# Mutating a nanobody against excinuclease ABC subunit A

The target was excinuclease ABC subunit A from an unclassified Campylobacter, possibly just one domain of it.

Target sequence: MKKFLSIVAALAVCANFAFAKNEVKKFSISKALSDPAVKSVLDPSVKLSFGKKGGGKKITGLISSNKKANKVGKSEEEACFRAFASAMISFQERAKREGGNKAVNLSSYYYKHEFVSDKEFECGIGNIMVGVTFRGYIAK

Starting nanobody, numbered sequentially along the chain: EVQLVESGGGLVQAGGSLRLFCAASGFTTSDYVMAWLRQAPGKRREWVALIDEDDSTVYADSVKDRFTISRDNAKNTVSLQMNSLKPEDTAIYFCARFRDIGIDLWGQGTQVTVSS

Structure prediction before any mutation:
Amino acid sequence: MKKFLSIVAALAVCANFAFAKNEVKKFSISKALSDPAVKSVLDPSVKLSFGKKGGGKKITGLISSNKKANKVGKSEEEACFRAFASAMISFQERAKREGGNKAVNLSSYYYKHEFVSDKEFECGIGNIMVGVTFRGYIAK
Amino acid sequence: EVQLVESGGGLVQAGGSLRLFCAASGFTTSDYVMAWLRQAPGKRREWVALIDEDDSTVYADSVKDRFTISRDNAKNTVSLQMNSLKPEDTAIYFCARFRDIGIDLWGQGTQVTVSS
Repeated sequence: MKKFLSIVAALAVCANFAFAKNEVKKFSISKALSDPAVKSVLDPSVKLSFGKKGGGKKITGLISSNKKANKVGKSEEEACFRAFASAMISFQERAKREGGNKAVNLSSYYYKHEFVSDKEFECGIGNIMVGVTFRGYIAK
Repeated sequence: EVQLVESGGGLVQAGGSLRLFCAASGFTTSDYVMAWLRQAPGKRREWVALIDEDDSTVYADSVKDRFTISRDNAKNTVSLQMNSLKPEDTAIYFCARFRDIGIDLWGQGTQVTVSS
């Protein structure tokens, strides 16, 4: 009896996992970059350019960063800004490792859906977590 | 071969304490966001506590200051210390692993029953 209840609960849990609340919403890049919490963790010496923008010589191939944040005690926007910041930090750290000084052509690529914009980014909204995926190049 | 196994559930009187354990096999818990969730009879599953890859923790309001999630990397376990238990904490407690923003692995659950 105990084993059967545990097995049934596990299967029901796995089945319900596929129906978690997952939405994709768009958020302002400029608002995220000017948010005090985001601004405080980014390195201004490594420039970030979005959409079709960004000059310089690309010194890497296309790089991807997939980052998440929890929604606890935060609005969806605040949580997505944290995930955004984590992705930007990842690109800035990669730029320093590669000897570059900027990340360019940054675009959303959440669940392999390309969204090219210099104004907005996509963020996936789950029940307790949010996530972003960005693609871009390191340049010098 | 990848699995989560919960233990430590049982019957406890209100005001008491209990510690749950989640043993992971086939992967390293510190590479993932790990969580405890619970499901009371006739209710939807709700999250309880979460610990990220950097050991930062967050809690549902209903358990904040009473429950503590922690990770033991040497044993590859995640645990939930539950203090000041209430009848409302009665539920099946599940350990879960996040992949991205969703859960991709569940344990079988362990029953916690709090009597008044």

Every structure, and every verdict on binding, came from computation rather than measurement.

## Trial 1

Changing isoleucine 103 to methionine in CDR3 was predicted to diminish binding. Ile103 had only grazed the target's Phe17, and the mutant could not be placed reliably on the target. So faint a contact did not explain the loss, and the starting design remained the incumbent.

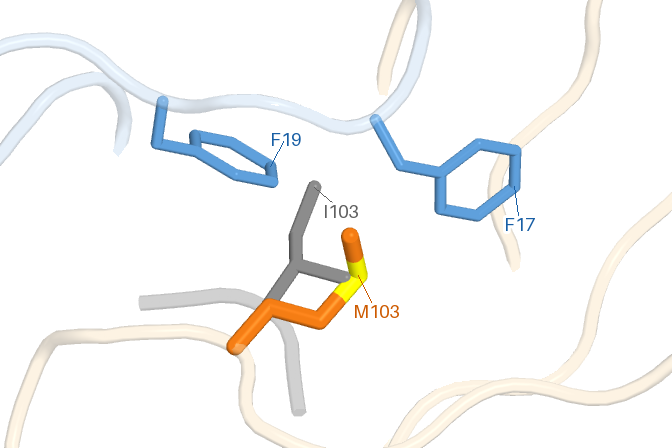
Isoleucine 103 to methionine near Phe17 and Phe19, with the old side chain gray, the new one orange and target residues blue. Only one of the repeated predictions is pictured each time, with dashes for its possible hydrogen bonds; the text counts only contacts that most of the models share.

## Trial 2

Computed binding went down when aspartate 104, also in CDR3, was mutated to leucine. Asp104 had made no consistent contact with the target, yet without it the binding mode became uncertain. Any role it played was probably indirect, and the aspartate stayed.

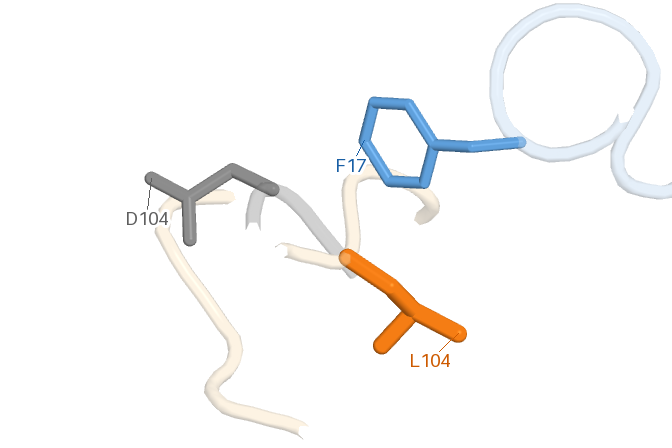
Aspartate 104 to leucine near target Phe17, with the variant overlaid on the earlier pose.

## Trial 3

Tyrosine 59 to arginine in CDR2, together with aspartate 100 to tyrosine in CDR3, was superior by the score and gave a new incumbent.

Position 59 brushed the target's Val72 both before and after. Asp100 had offered a hydrogen bond to target Tyr110. In a shifted pose, Tyr100 lay against the target's Asn66, Lys67, Lys68, Tyr110, Tyr111 and Gly131, and hydrogen-bonded to Asn66 and the backbone of Lys67 and Val132. A ring plausibly suited this patch of tyrosines and long lysine side chains, though the trial could not separate the two mutations.

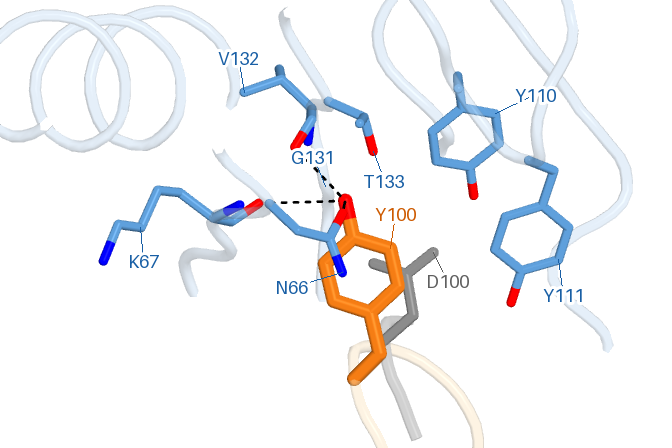
Aspartate 100 to tyrosine among target Asn66, Lys67, Tyr110, Tyr111, Gly131 and Val132.

## Trial 4

Phenylalanine 98 to glutamine in CDR3 was computed to be strongly unfavorable and was discarded. Phe98 had rested on the target's Ile128 and Met129, whereas the mutant found no dependable pose. A polar amide was probably a poor substitute for a broad ring against these greasy side chains.

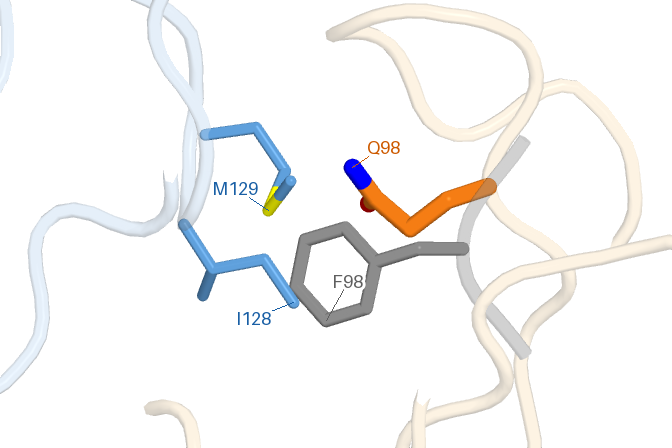
Phenylalanine 98 to glutamine beside target Ile128 and Met129.

## Trial 5

Combining valine 33 to tyrosine in CDR1 with leucine 50 to isoleucine in CDR2 sent computed binding sharply down, so neither was kept. Val33 had leaned on target Lys68 and Leu50 on target Ile128, but the mutant's placement was unclear. The bulky tyrosine may have crowded the interface, or isoleucine's branch near the backbone may have fitted badly.

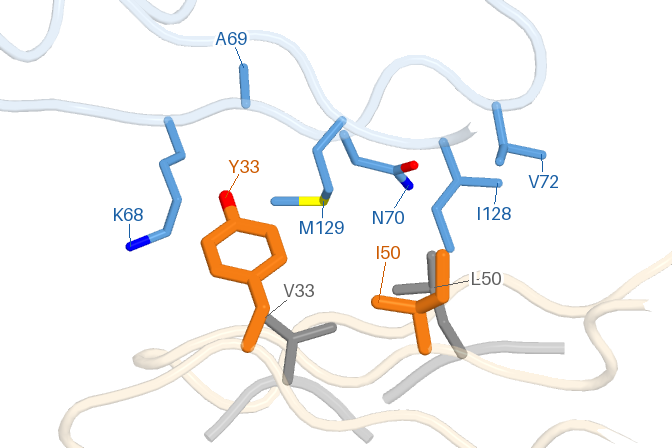
Valine 33 to tyrosine and leucine 50 to isoleucine, with target Lys68, Asn70, Val72, Ile128 and Met129.

## Trial 6

Reverting tyrosine 100 to aspartate, with Arg59 still present, was inferior by the score. The ring that had reached from the target's Asn66–Lys68 strand to Tyr110 and Tyr111 was gone, and no trustworthy pose emerged. This isolated position 100 as a contributor: even with target lysines nearby, an aromatic side chain did better than an acidic one. The incumbent kept Tyr100.

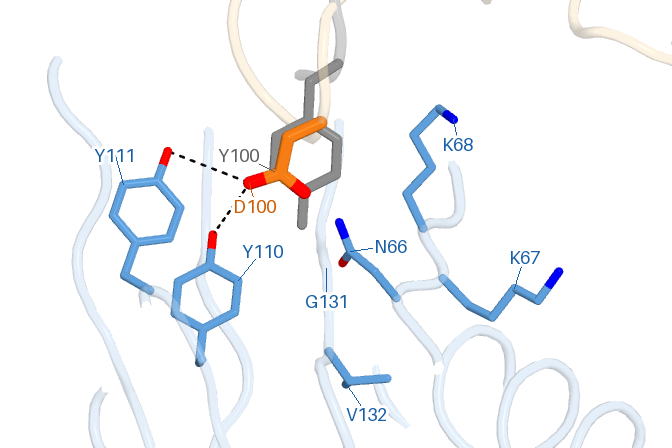
Tyrosine 100 to aspartate amid target Asn66, Lys67, Lys68, Tyr110 and Tyr111.

## Trial 7

Leucine 50 to threonine plus isoleucine 101 to tyrosine was predicted to diminish binding greatly, and the incumbent stood. Leu50 had touched target Ile128, while Ile101 in CDR3 had nestled against the target's Lys21, Gly124, Met129 and Val130. The mutant could not be positioned with confidence. Threonine may have offered too little nonpolar surface, or tyrosine may have been too large for its niche.

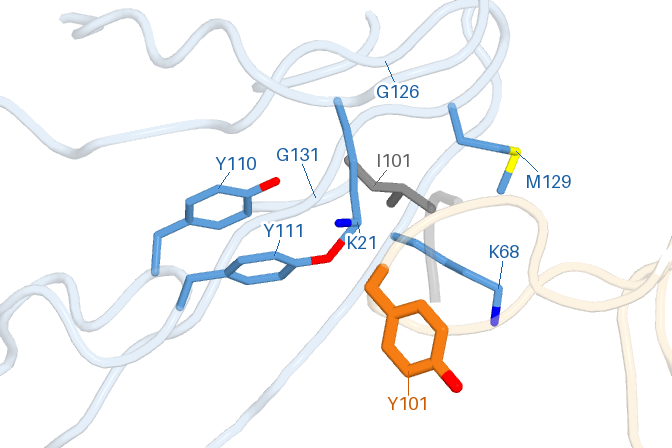
Isoleucine 101 to tyrosine, overlaid on the earlier pose, near target Lys21, Tyr110, Met129 and Gly131.

## Trial 8

Computed binding fell steeply with valine 58 to tryptophan and isoleucine 101 to methionine, and both were dropped. Val58 in CDR2 had met target Val72, and Ile101 had occupied the niche by target Met129 and Val130. The mutant settled into no convincing arrangement. Both replacements were hydrophobic, which suggested a problem of size or shape at one or both sites.

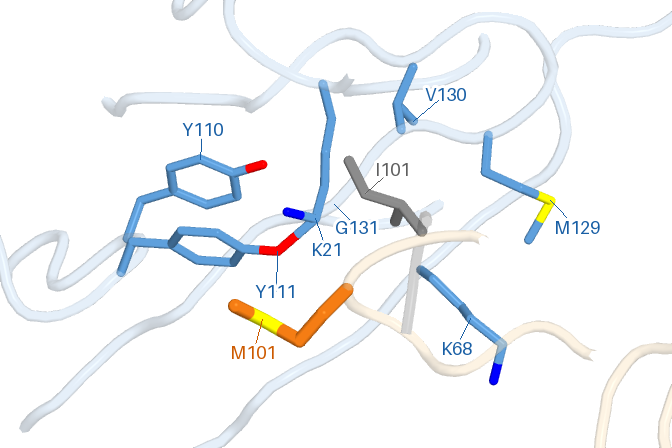
Isoleucine 101 to methionine, superimposed on the earlier pose, with target Lys21, Met129, Val130 and Gly131.

## Trial 9

Glycine 102 to serine in CDR3 was predicted to boost binding, and the mutant became the incumbent. Gly102 had no lasting contact, and Ser102 only skimmed target Lys21, while the binder's Leu50 loosened its contact with target Ile128. These contacts hardly accounted for the gain. Replacing a flexible glycine may have steadied the loop.

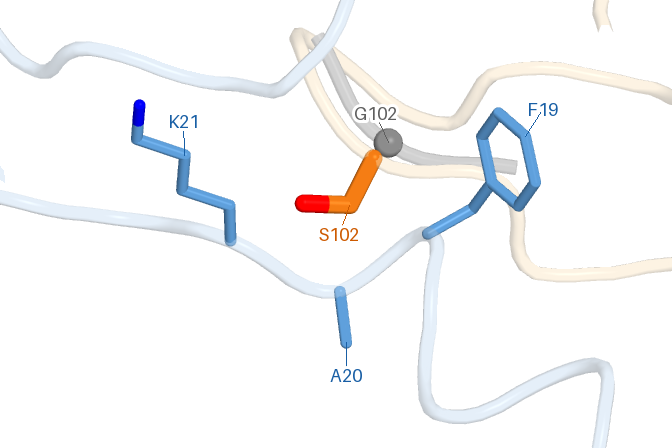
Glycine 102 to serine next to target Phe19, Ala20 and Lys21.

## Trial 10

Leucine 50 to tyrosine with serine 102 to proline was far inferior by the score and was set aside.

The pose moved. Tyr50 traded leucine's faint contacts with target Ile128 and Met129 for packing and a backbone hydrogen bond at target Lys68, and Pro102 met target Tyr111 instead of Lys21. The binder's Asp52 gained a salt bridge to target Lys67, and its framework Trp47 picked up target Asn70 and Met129. However, the salt bridge from binder Glu53 to target Lys68 broke, and Trp47 and Val58 both left target Val72. The new contacts apparently did not make up for the old ones.

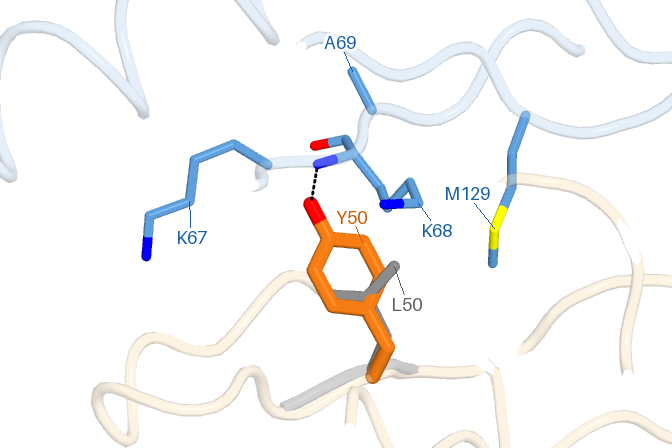
Leucine 50 to tyrosine by target Lys67, Lys68 and Met129, with the old binder overlaid on the new pose.

## Trial 11

Isoleucine 101 to valine left computed binding essentially unchanged, so the incumbent retained isoleucine. Val101 preserved the contacts with target Gly124, Met129 and Val130 and added Asn22 and Gly126. The binder's Ser102 reached target Ala20, and its Ile103 formed a backbone-to-backbone hydrogen bond with target Phe19. Meanwhile, binder Tyr100 lost its hydrogen bonds to target Asn66 and Lys67 and its contact with Lys68. Gains and losses seemed to cancel.

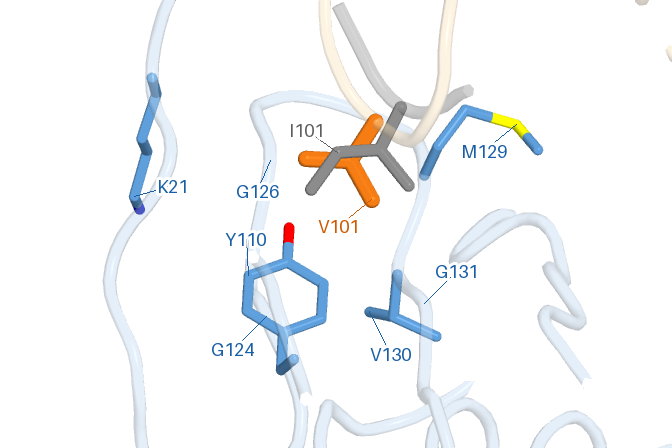
Isoleucine 101 to valine near target Gly124, Gly126, Met129 and Val130.

## Trial 12

Phenylalanine 98 to isoleucine, paired with serine 102 to tyrosine, was computed to be unfavorable and was not carried forward. Ile98 held target Ile128 but let go of Met129. Tyr102 did much more than serine, hydrogen-bonding to target Asn22 and Tyr110 and lying against Asn22 and Tyr111. Binder Ile101 gained target Gly126, while framework Leu37 lost target Phe19. Losing the ring at 98 may have outweighed the additions, but neither mutation was tested alone.

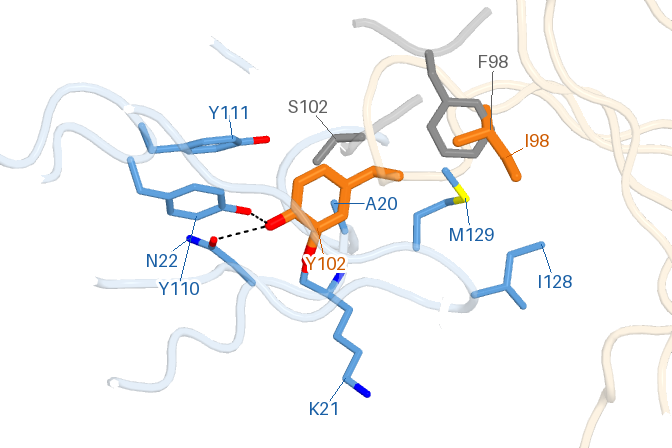
Serine 102 to tyrosine and phenylalanine 98 to isoleucine, with target Asn22, Tyr110, Tyr111, Ile128 and Met129.

## Trial 13

Computed binding went up with tyrosine 100 to phenylalanine, which entered the incumbent. Removing the hydroxyl left no hydrogen bonds to the target's Asn66, Lys67 or Val132, but the ring still sat against Asn66, Lys68, Tyr110, Tyr111 and Gly131, and now Lys67 too. The ring therefore appeared to be what mattered. A buried hydroxyl has to shed its water, and its hydrogen bonds may not have repaid that cost.

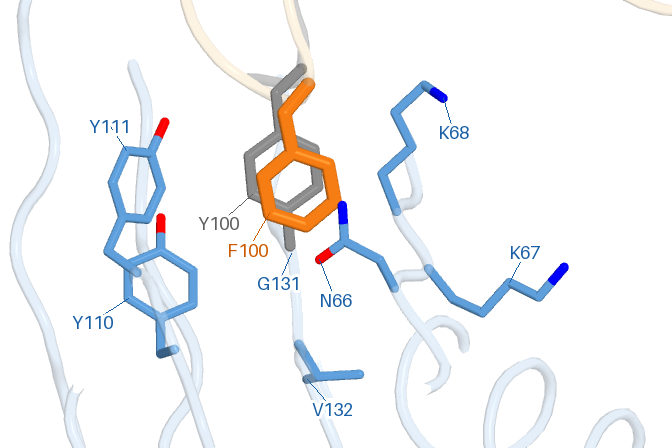
Tyrosine 100 to phenylalanine among target Asn66, Lys67, Lys68, Tyr110, Tyr111 and Gly131.

## Trial 14

Mutating isoleucine 103 to tyrosine was computed to be highly unfavorable, and isoleucine stayed. By this stage Ile103 rested against the target's Phe19, and with tyrosine the complex had no well-defined pose. Since methionine had also fared worse, the position seemed to prefer a compact, branched side chain to a longer or bulkier one.

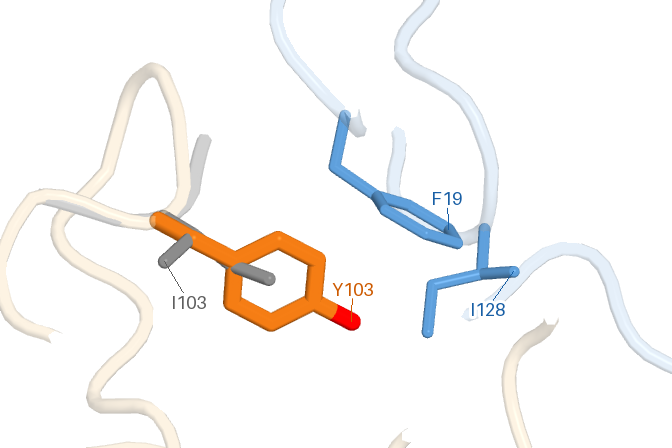
Isoleucine 103 to tyrosine, overlaid on the earlier pose, near target Phe19 and Ile128.

## Trial 15

Arginine 99 to lysine and serine 102 to leucine, both in CDR3, were together predicted to boost binding and were adopted. Neither residue at 99 engaged the target consistently. Where Ser102 had just grazed target Phe19 and Lys21, Leu102 settled against Ala20 and Asn22. Added nonpolar surface on this target loop was the likelier cause, although an indirect effect of Lys99 could not be excluded.

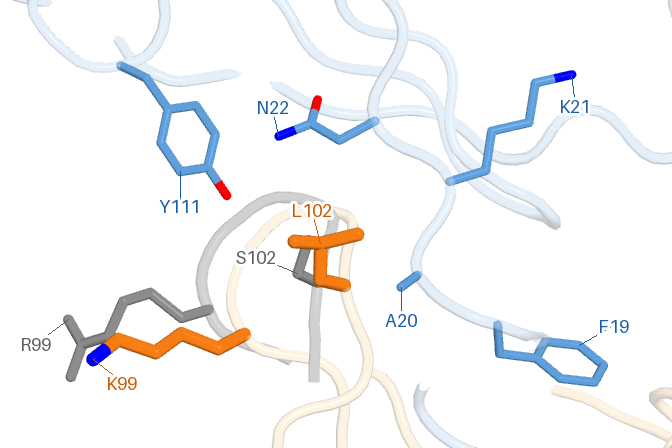
Serine 102 to leucine and arginine 99 to lysine, with target Phe19, Ala20, Lys21 and Asn22.

## Trial 16

With leucine 102 to glycine, computed binding went down steeply, and the incumbent was unchanged. The contacts with target Ala20 and Asn22 vanished, and the binder's Leu37, Arg45 and Ile103 all lost target Phe19. A side chain at 102 thus appeared to help hold this whole stretch of the target against the nanobody.

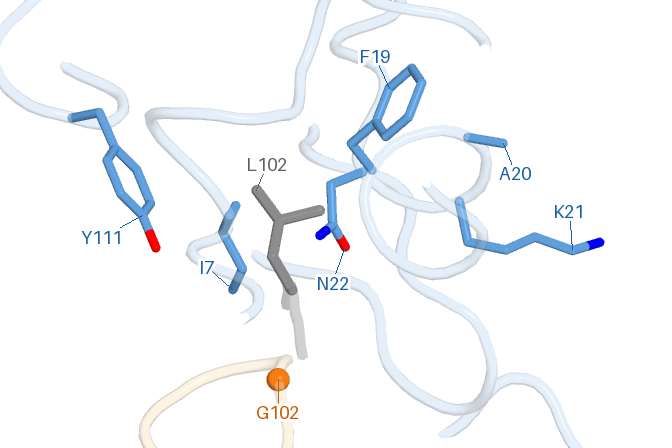
Leucine 102 to glycine beside target Phe19, Ala20, Lys21 and Asn22.

## Trial 17

Leucine 102 to valine was about level with the incumbent by the score, so leucine remained. Val102 kept target Ala20 but no longer reached Asn22. In apparent compensation, binder Ile103 made a backbone-to-backbone hydrogen bond with target Phe19, and framework Trp106 touched target Ala18.

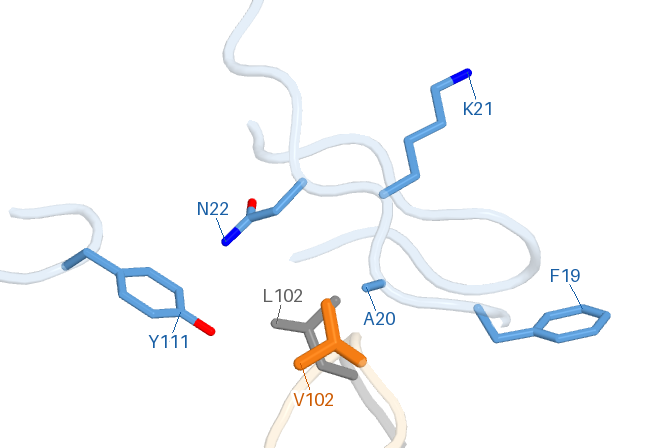
Leucine 102 to valine alongside target Phe19, Ala20 and Asn22.

## Trial 18

Isoleucine 101 to valine combined with leucine 102 to alanine was predicted to diminish binding, and the pair was not kept. Val101 held target Met129 and Val130, exchanging Gly124 for Asn22 and Gly126, while Ala102 retained Ala20 but not Asn22. Binder Ile103 gained the backbone hydrogen bond to target Phe19, but binder Phe100 lost target Tyr111. Valine at 101 had been neutral in an earlier background, so alanine may have been too small, or shrinking two neighbors at once may have been too much.

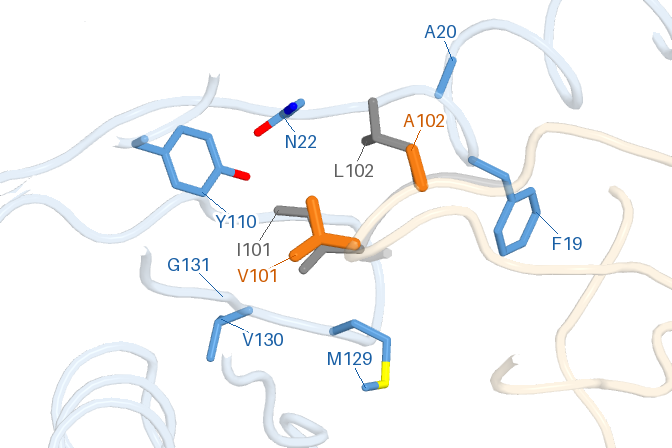
Isoleucine 101 to valine and leucine 102 to alanine, with target Ala20, Asn22, Met129 and Val130.

## The final design

The best design was the incumbent from trial 15. It carried tyrosine 59 to arginine, arginine 99 to lysine, aspartate 100 to phenylalanine and glycine 102 to leucine. It was far superior to the start by the score, and its interface was predicted with confidence.

Final sequence: EVQLVESGGGLVQAGGSLRLFCAASGFTTSDYVMAWLRQAPGKRREWVALIDEDDSTVRADSVKDRFTISRDNAKNTVSLQMNSLKPEDTAIYFCARFKFILIDLWGQGTQVTVSS

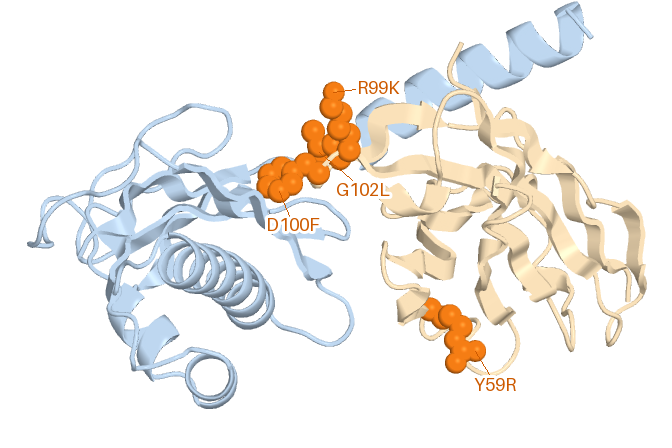
The whole final complex, with the target pale blue, the binder pale orange and side chains that differ from the start as orange spheres.

## What this target wants

The predictions favored a largely hydrophobic CDR3. Position 100 did best with an aromatic ring between the target's Asn66–Lys68 strand and its Tyr110 and Tyr111, with phenylalanine ahead of tyrosine and tyrosine ahead of aspartate. Position 98 favored phenylalanine against target Ile128 and Met129. Branched aliphatic residues suited the rest: isoleucine or valine at 101 by target Met129 and Val130, leucine or valine at 102 by Ala20, and isoleucine at 103 by Phe19.

Around this core, the modelled interface used binder Val33 and a Glu53 salt bridge at target Lys68, binder Trp47 and Val58 at target Val72, and framework Leu37, Arg45 and Trp106 at target Phe19. Arg59 and Lys99 were carried along without evidence of a benefit of their own.

The predictions argued against glutamine at 98, glycine at 102, methionine or tyrosine at 103, and leucine in place of Asp104. Replacing Leu50 or enlarging positions 33, 58 or 101 also fared badly, though only in paired mutations. Overall, they favored nonpolar side chains of fitting size over extra bulk or extra hydrogen bonds.